Interviewer: The target is a STAS domain protein from Desulfuromonadia: MSGLTIERKHGGDSGERYVLGVGGDLTIPFAGEFRGALLEALDQAGSVEVDVSGVSAVDITGLQLLCSAHRAACTRQKGFFLTGRDNPVFAESVGLAGFERHVGCSRDVGKNCIWIGGDE

The starting nanobody, numbered sequentially along the chain, is: QVQLQESGGGLVQAGGSLRLSCAVSGSISRNHLMDWYRQAPGKQRELVASLTNYGGTNYADSVKGRFTITRDNAKNTVYLQMNSLKPEDTAVYYCHAIDYGGFRRRGPVEYWGQGTQVTVSS

Folding the sequences together gives this model.
């Protein structure tokens, strides 16, 4: 049985950060549910953190939803951050999709694209 | 290594103004949050103002309209302009950062400054 799991938490002393714990299948069959969760989080807080440490499968649709959410956050001047990116399943999928090879995103003001590597 | 150095604290009369500075040294990624916190004696530390990497701001209700957080990227410095100060604003003010890093970096890293005392007298 595969599926997407989403855990919703608040971080920070004042609950300023909204944390989405994402597990399971971050793939096209669950895209609508994931998109809804991302939009809800962006509506509720000034900063959204998405923890992908529990993701067991991800496809290009899942990756594109993260990119779209990041762009929406940027437009709304909200923080949007990924954690758990060292998850080997997630990291391998990002690499295979070619996202790590992006040097700046043309839509990412200030070159804050979430897919830019470069730090250890 | 990122270091945060606050300055600008001091004694001021009620109704006065101060500007706190937080100089950021070292290599902080573009993917970060900058905050000001304060802690009065016997109280829990509280968020005062937050600045996102895209320029969004958020303020505690107690300081809205009186305090302004800004950034000077050329000086790598974040400011807290504090106007219409009240005795209730007396506290140690801390600069705080959460650096989420680039894509391959593990977990966020938090940095705290040493704090600067602000005392507002009647």
């Amino acid at each position: 049985m595969s599926g997407l799991t989403i855990e919703r938490k608040h971080g920070g002393d004042s609950g300023e950060r909204y944390v989405l714990g994402v597990g399971g299948d971050l793939t096209i069959p669950f895209a609508g549910e994931f998109r809804g969760a991302l939009l809800e989080a962006l509506d509720q807080a000034g900063s959204v953190e998405v923890d992908v440490s529990g993701v067991s499968a991800v496809d290009i649709t899942g990756l594109q939803l993260l990119c779209s959410a990041h762009r929406a956050a940027c437009t709304r001047q909200k923080g949007f951050f990924l954690t758990g990116r060292d998850n080997p399943v997630f990291a391998e999928s990002v690499g295979l999709a070619g996202f790590e090879r992006h040097v700046g995103c043309s839509r990412d003001v200030g070159k804050n694209c979430i897919w830019i590597g470069g730090d250890e | 290594q990122v270091q945060l150095q606050e300055s600008g604290g001091g004694l001021v009369q009620a109704g006065g103004s101060l500007r706190l500075s937080c100089a950021v040294s070292g290599s902080i990624s573009r993917n970060h949050l900058m905050d000001w916190y304060r802690q009065a004696p016997g109280k829990q530390r509280e968020l005062v103002a937050s600045l996102t990497n895209y320029g969004g701001t958020n303020y505690a209700d107690s300081v809205k309209g009186r305090f302004t957080i800004t950034r000077d990227n050329a000086k790598n410095t974040v400011y807290l302009q504090m106007n219409s100060l009240k005795p209730e604003d007396t506290a140690v003010y801390y600069c705080h950062a959460i650096d989420y890093g680039g894509f391959r970096r593990r977990g966020p890293v938090e940095y705290w400054g040493q704090g600067t005392q602000v005392t507002v007298s009647s």

All structures and binding changes here are computed predictions, not laboratory measurements.

The first step swaps N58T in the binder's CDR2 and R106K in CDR3. Asn58 grazes the target's Glu16, and Arg106 forms a salt bridge with its Asp86. Could these swaps boost predicted binding?

Designer: Yes, they likely do, and the variant becomes the parent sequence. Lys106 rests against Asp86 without the salt bridge, and Thr58 brushes the target's Gly46. The gain may come from elsewhere: binder Leu33 reaches target Ser47, and binder Gly56 forms a backbone hydrogen bond with target Gln77.

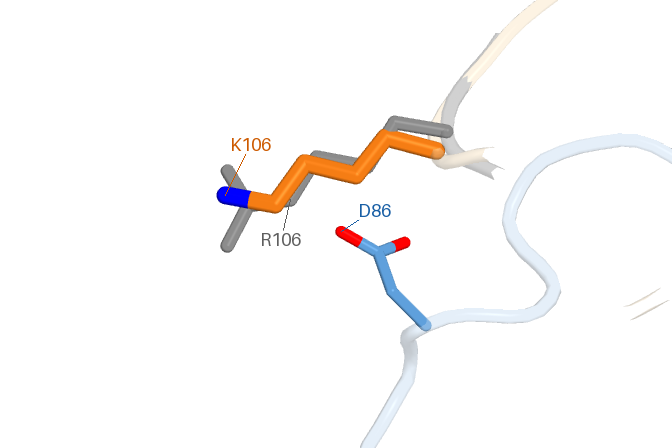
R106K beside the target's Asp86, with the old side chain gray, the new one orange and target residues blue. In every panel, a dashed line is a polar contact in that particular model; the description keeps to bonds found in a majority of the models.

Interviewer: Next come G56D and Y100W. Gly56 has that bond to Gln77, while Tyr100 in CDR3 hydrogen-bonds to the target's Glu49 and Arg85 and lies against Phe81 and Thr83. Do they raise, lower or preserve predicted binding?

Designer: They lower it sharply, so the parent sequence stays. No reliable binding pose emerges. Tryptophan is bulkier and lacks the hydroxyl, and aspartate restricts a flexible backbone, so either could be responsible.

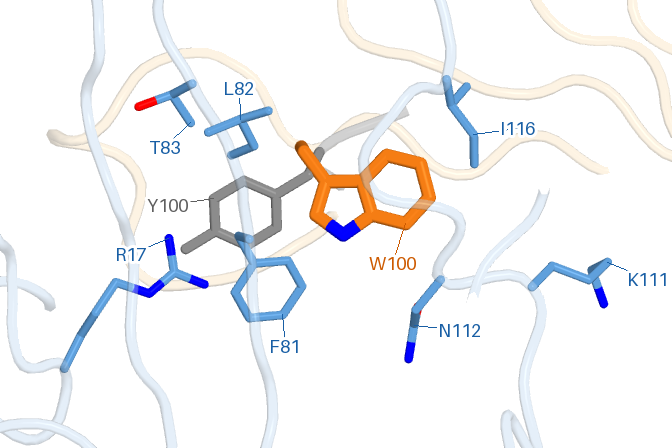
Y100W with target residues including Arg17, Phe81 and Thr83.

Interviewer: Now L33I in CDR1, Y54V and F103G. Leu33 touches the target's Ser47 and Phe81. Tyr54 hydrogen-bonds to its His70 and meets Cys74, Gln77 and Asn112, while Phe103 nestles among Arg85, Phe90, Val94, Glu100 and Trp115. Do these disrupt association?

Designer: No, association is predicted to improve, and all three are carried forward. The pose shifts, putting Ile33 against the target's Arg17 and Phe81, and Val54 against Gln77 and Lys78. Binder Arg104 loses its salt bridge to Glu100, but Gly103 and Arg104 now pair backbone to backbone with the target's Gly84–Asp86 loop. That pairing may outweigh the lost aromatic contacts.

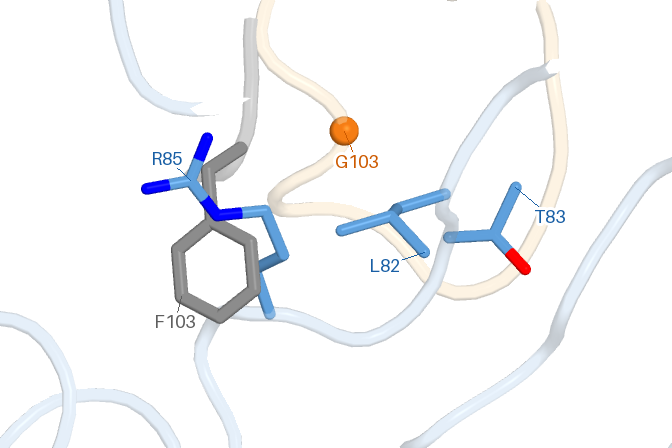
F103G near the target's Leu82, Thr83 and Arg85, with the old binder laid onto the new pose.

Interviewer: Take N53S and K106R. Asn53 leans on the target's Phe81, and Lys106 touches its Ser53 and bonds through the backbone to Thr83. Is binding likely improved, impaired or maintained?

Designer: Likely impaired, so neither is kept. Arg106 retains those contacts and adds a hydrogen bond to the target's Ser53. The binder's new serine has no stable partner, suggesting it is too short to cover Phe81.

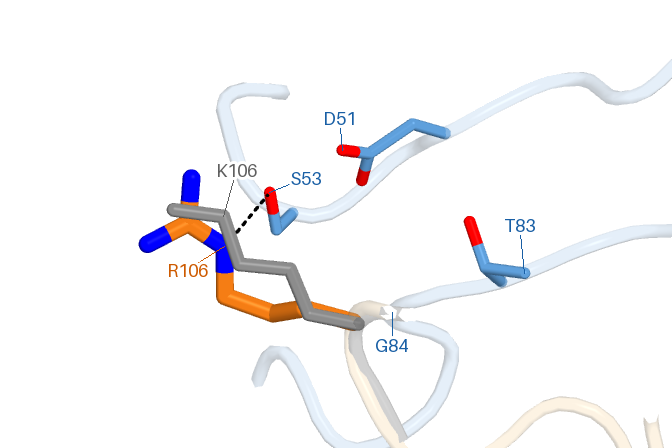
K106R with the target's Asp51, Ser53, Thr83 and Gly84.

Interviewer: Asn31 in CDR1 also sits on the target's Phe81, and Val54 on Gln77 and Lys78. How does predicted binding shift, if at all, with N31Q and V54I?

Designer: It shifts downward, and the parent sequence stands. Gln31 still meets Phe81, and Ile54 keeps valine's partners while adding the target's Cys74. These contacts don't explain the decline.

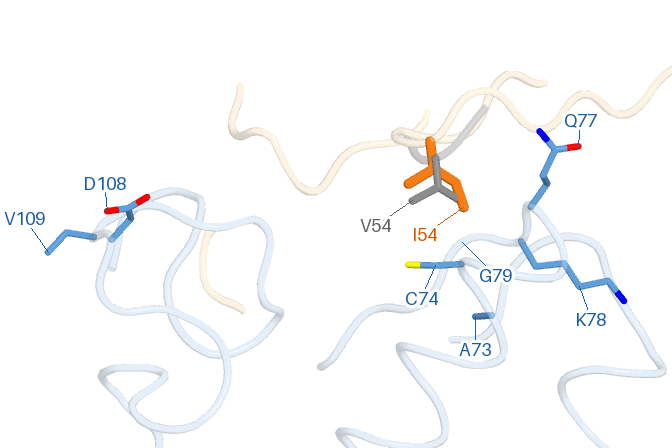
V54I with target residues including Cys74, Gln77 and Lys78.

Interviewer: Consider G103P, R104G and K106R. Gly103 and Arg104 pair with the target's Gly84–Asp86 backbone, and Lys106 contacts its Ser53 and Thr83. Is predicted affinity enhanced over the parent sequence?

Designer: No, it is diminished, and the swaps are dropped. Pro103 lies against the target's Ile116 and Gly117, Gly104 and Arg106 only skim the loop, and binder Arg105 loses its bond to Gly84. Proline has no amide hydrogen to donate, which plausibly helps undo the pairing.

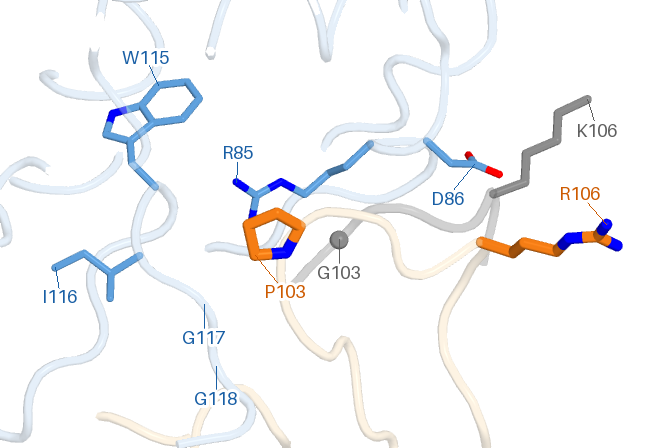
G103P and K106R near the target's Arg85, Asp86, Ile116 and Gly117, with the old binder laid onto the new pose.

Interviewer: Tyr100 now hydrogen-bonds to the target's Arg17 and Glu49 and covers Phe81 and Thr83. Arg105 bonds to Gly84 through its backbone. Could Y100H with R105G boost binding?

Designer: No, the pair likely reduces it and is set aside. His100 touches Glu49 and Phe81 but loses the hydrogen bonds, perhaps for lack of reach. Gly105 keeps Gly84 and adds Asp86, yet binder Gly102 and Arg104 lose their bonds to the target's Arg85.

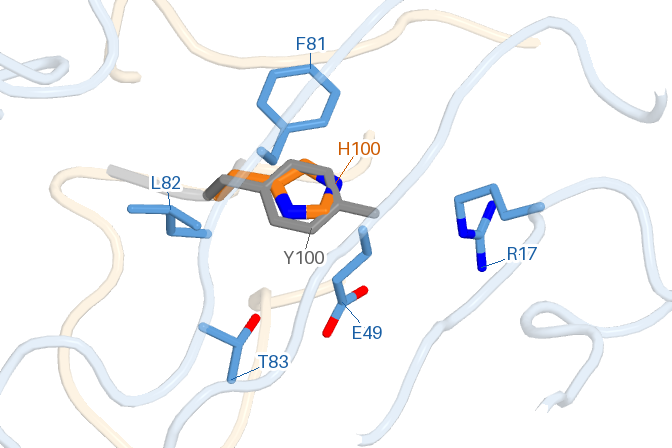
Y100H with the target's Arg17, Glu49, Phe81, Leu82 and Thr83.

Interviewer: Then T52A, G101S and G103Q. Thr52 rests on the target's Gly79, Gly101 grazes Gly117 through Asp119, and Gly103 pairs with Gly84 and Arg85. Is predicted binding raised, lowered or preserved?

Designer: Lowered, leaving the parent sequence unchanged. Ala52 makes only glancing contact. Ser101 bonds to the target's Arg85 and Gln103 to its Leu82 backbone, but binder Arg104 and Arg105 lose their backbone pairing. A side chain at 103 may pull CDR3 out of alignment.

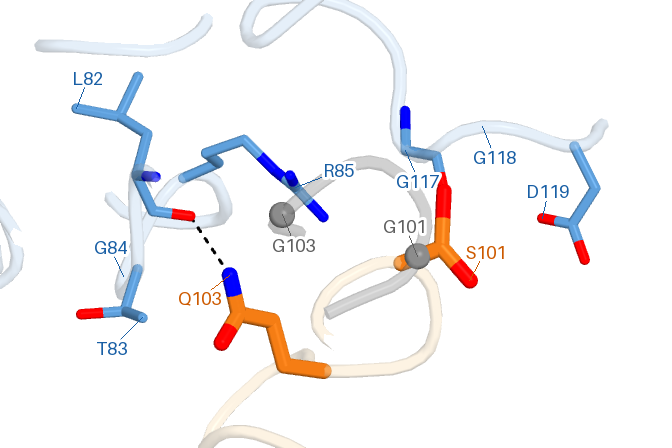
G103Q and G101S near the target's Leu82, Thr83, Arg85 and Gly117, with the old binder laid onto the new pose.

Interviewer: Ser27 in CDR1 has no lasting target contact, and Thr52 sits on the target's Gly79. Do S27T and T52N disrupt association?

Designer: No, they are predicted to promote it, and both join the parent sequence. Asn52 stays on Gly79 and hydrogen-bonds to the backbone of the target's Gly46 and Gln77. Thr27 still has no steady partner, so the amide bridging those loops is the likelier cause.

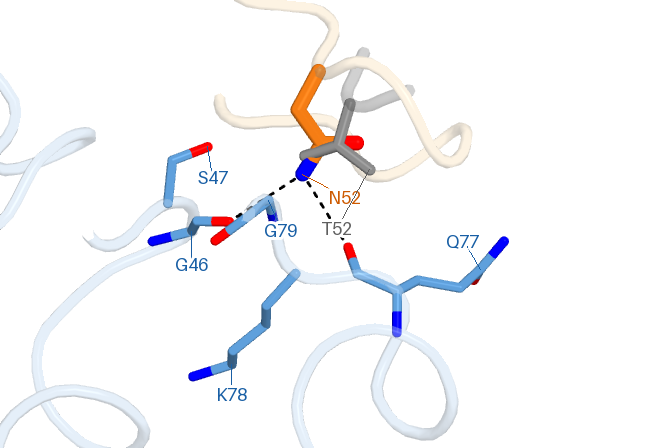
T52N with the target's Gly46, Ser47, Gln77, Lys78 and Gly79.

Interviewer: Now N52T with R104T. Asn52 makes that bridge, and Arg104 pairs with the backbone of the target's Arg85 and Asp86. Would you estimate that binding improves, suffers or holds?

Designer: It likely suffers, so both are discarded. Thr52 keeps only Gly79, and Thr104 merely leans on Asp86. Both positions give up hydrogen bonds, so either may contribute.

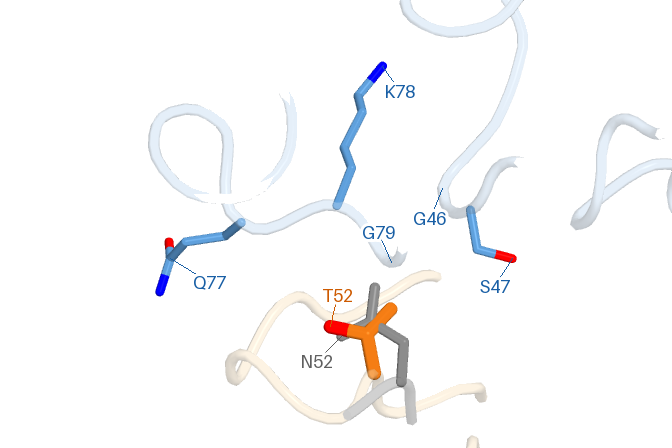
N52T with the target's Gly46, Ser47, Gln77, Lys78 and Gly79.

Interviewer: Gly55 brushes the target's Gln77, and Gly103 pairs with Gly84 and Arg85. Which way, if any, does predicted binding move with G55P and G103K?

Designer: Downward, and the parent sequence remains. Pro55 still just brushes Gln77. Lys103 gains a salt bridge to the target's Glu100, but both it and binder Arg104 lose their backbone pairing. The charge pair seems a poor trade for that.

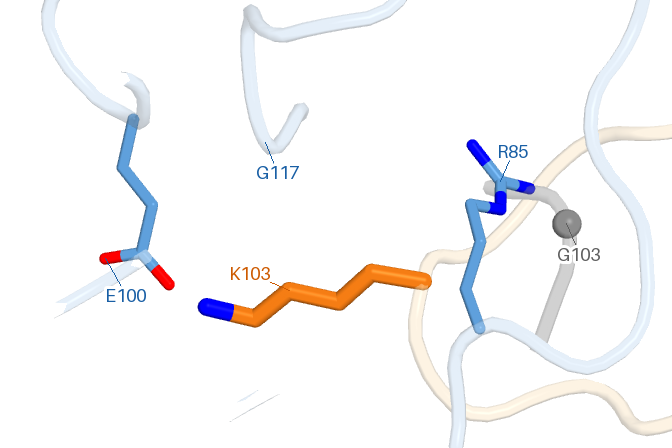
G103K with the target's Arg85, Glu100 and Gly117.

Interviewer: Asn31 and Ile33 both touch the target's Phe81, and Ile33 also meets Arg17. Does the N31F and I33R variant show enhanced predicted affinity?

Designer: No, it is greatly diminished, with no dependable pose, and neither swap is kept. Arginine would put positive charge beside the target's Arg17, and phenylalanine could crowd Phe81, though both explanations are conjecture.

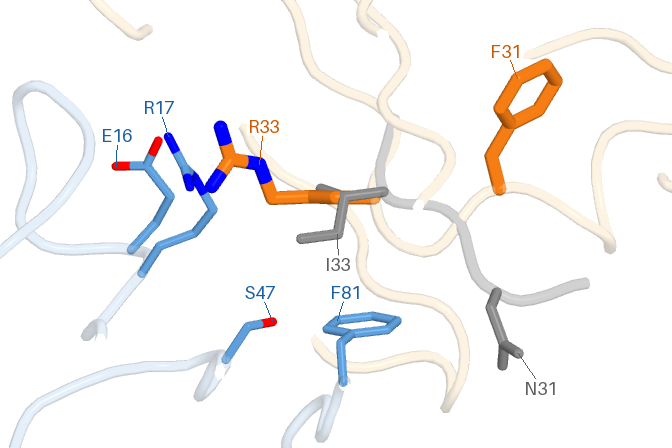
I33R and N31F near the target's Glu16, Arg17, Ser47 and Phe81, with the variant laid onto the earlier design's pose.

Interviewer: Arg30 hydrogen-bonds to the backbone of the target's Gly110, and Ile33 lies on Arg17 and Phe81. Could R30E and I33L boost binding?

Designer: No, they likely weaken it and are left behind. Leu33 keeps the same partners, but Glu30 loses the bond, probably because a carboxylate cannot donate to a backbone carbonyl. Farther away, binder Gly102 and Gly103 lose their bonds to the target's Gly84–Asp86 loop.

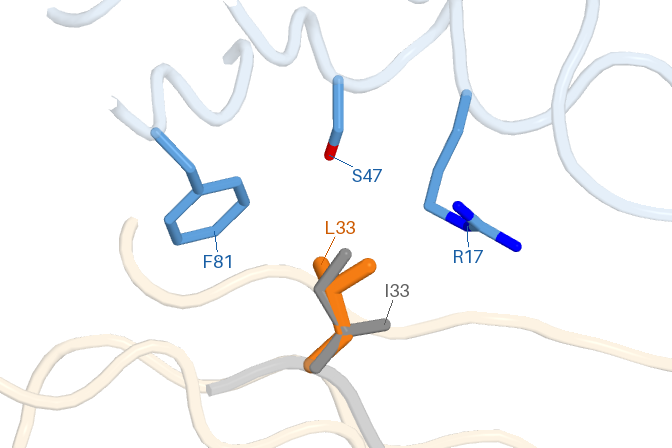
I33L with the target's Arg17, Ser47 and Phe81.

Interviewer: What about N31L, G56H and K106T? Asn31 touches the target's Phe81, Gly56 now only skims Gln77, and Lys106 bonds through its backbone to Thr83. Do they raise, lower or preserve predicted binding?

Designer: They lower it, so the parent sequence holds. The pose moves: Leu31 has no steady contact, His56 meets the target's Gly46, and Thr106 only grazes Arg85 and Asp86. Binder Asn52 gains target Ser47 but loses Gln77 and Gly79, and binder Arg30 releases Gly110. The new contacts apparently fail to compensate.

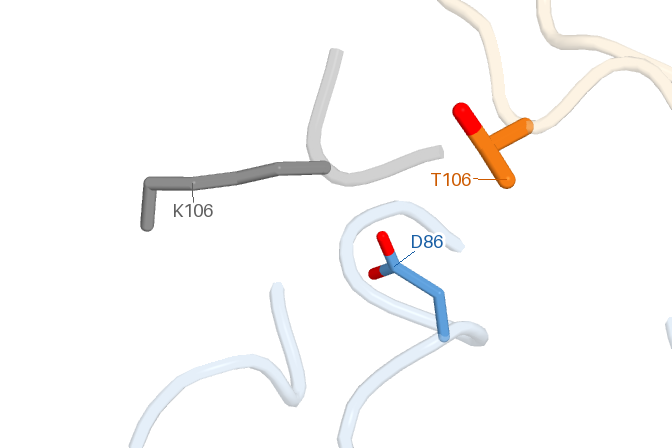
K106T beside the target's Asp86, with the old binder laid onto the new pose.

Interviewer: Asn52 bridges the target's Gly46 and Gln77, and Gly56 skims Gln77. Do N52Q and G56S disrupt association?

Designer: Yes, the predicted disruption is severe, and they are dropped. Ser56 bonds to the Gln77 backbone, but Gln52 loses the bridge and only brushes its neighbors. Its extra methylene may misplace the amide.

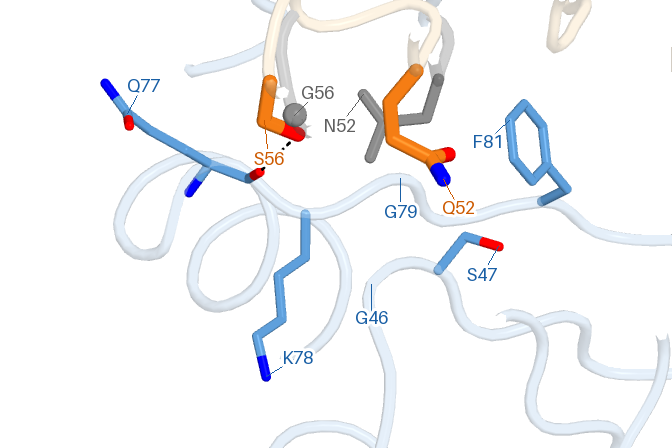
N52Q and G56S with target residues including Gly46, Gln77 and Gly79.

Interviewer: Which design comes out best overall?

Designer: The parent sequence carrying S27T, L33I, T52N, Y54V, N58T, F103G and R106K. It is predicted to bind far better than the start, with a confidently modelled interface: QVQLQESGGGLVQAGGSLRLSCAVSGTISRNHIMDWYRQAPGKQRELVASLNNVGGTTYADSVKGRFTITRDNAKNTVYLQMNSLKPEDTAVYYCHAIDYGGGRRKGPVEYWGQGTQVTVSS

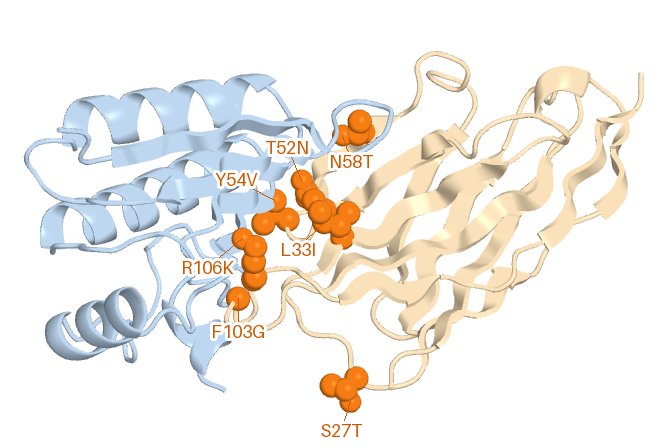
The final complex, target pale blue and binder pale orange, with side chains that differ from the start as orange spheres.

Interviewer: What does this target want from a binder?

Designer: Every step changes several residues, so individual preferences are inferences. The predictions favor covering the target's Phe81 with compact side chains, the binder's Asn31, Ile33 and Asn53, plus Tyr100, whose hydroxyl can reach Glu49. They also favor hydrogen bonds to the target's backbone: Asn52 to Gly46 and Gln77, Arg30 to Gly110, and CDR3 residues 102 to 106 running along Thr83 to Asp86, with glycine at 103. Small, hydrophobic Val54 suits the surface of Gln77 and Lys78.

They argue against bulk or positive charge at binder positions 31 and 33, a longer or shorter side chain at 52, replacing Tyr100 or Gly56, and giving up CDR3's backbone pairing for a salt bridge.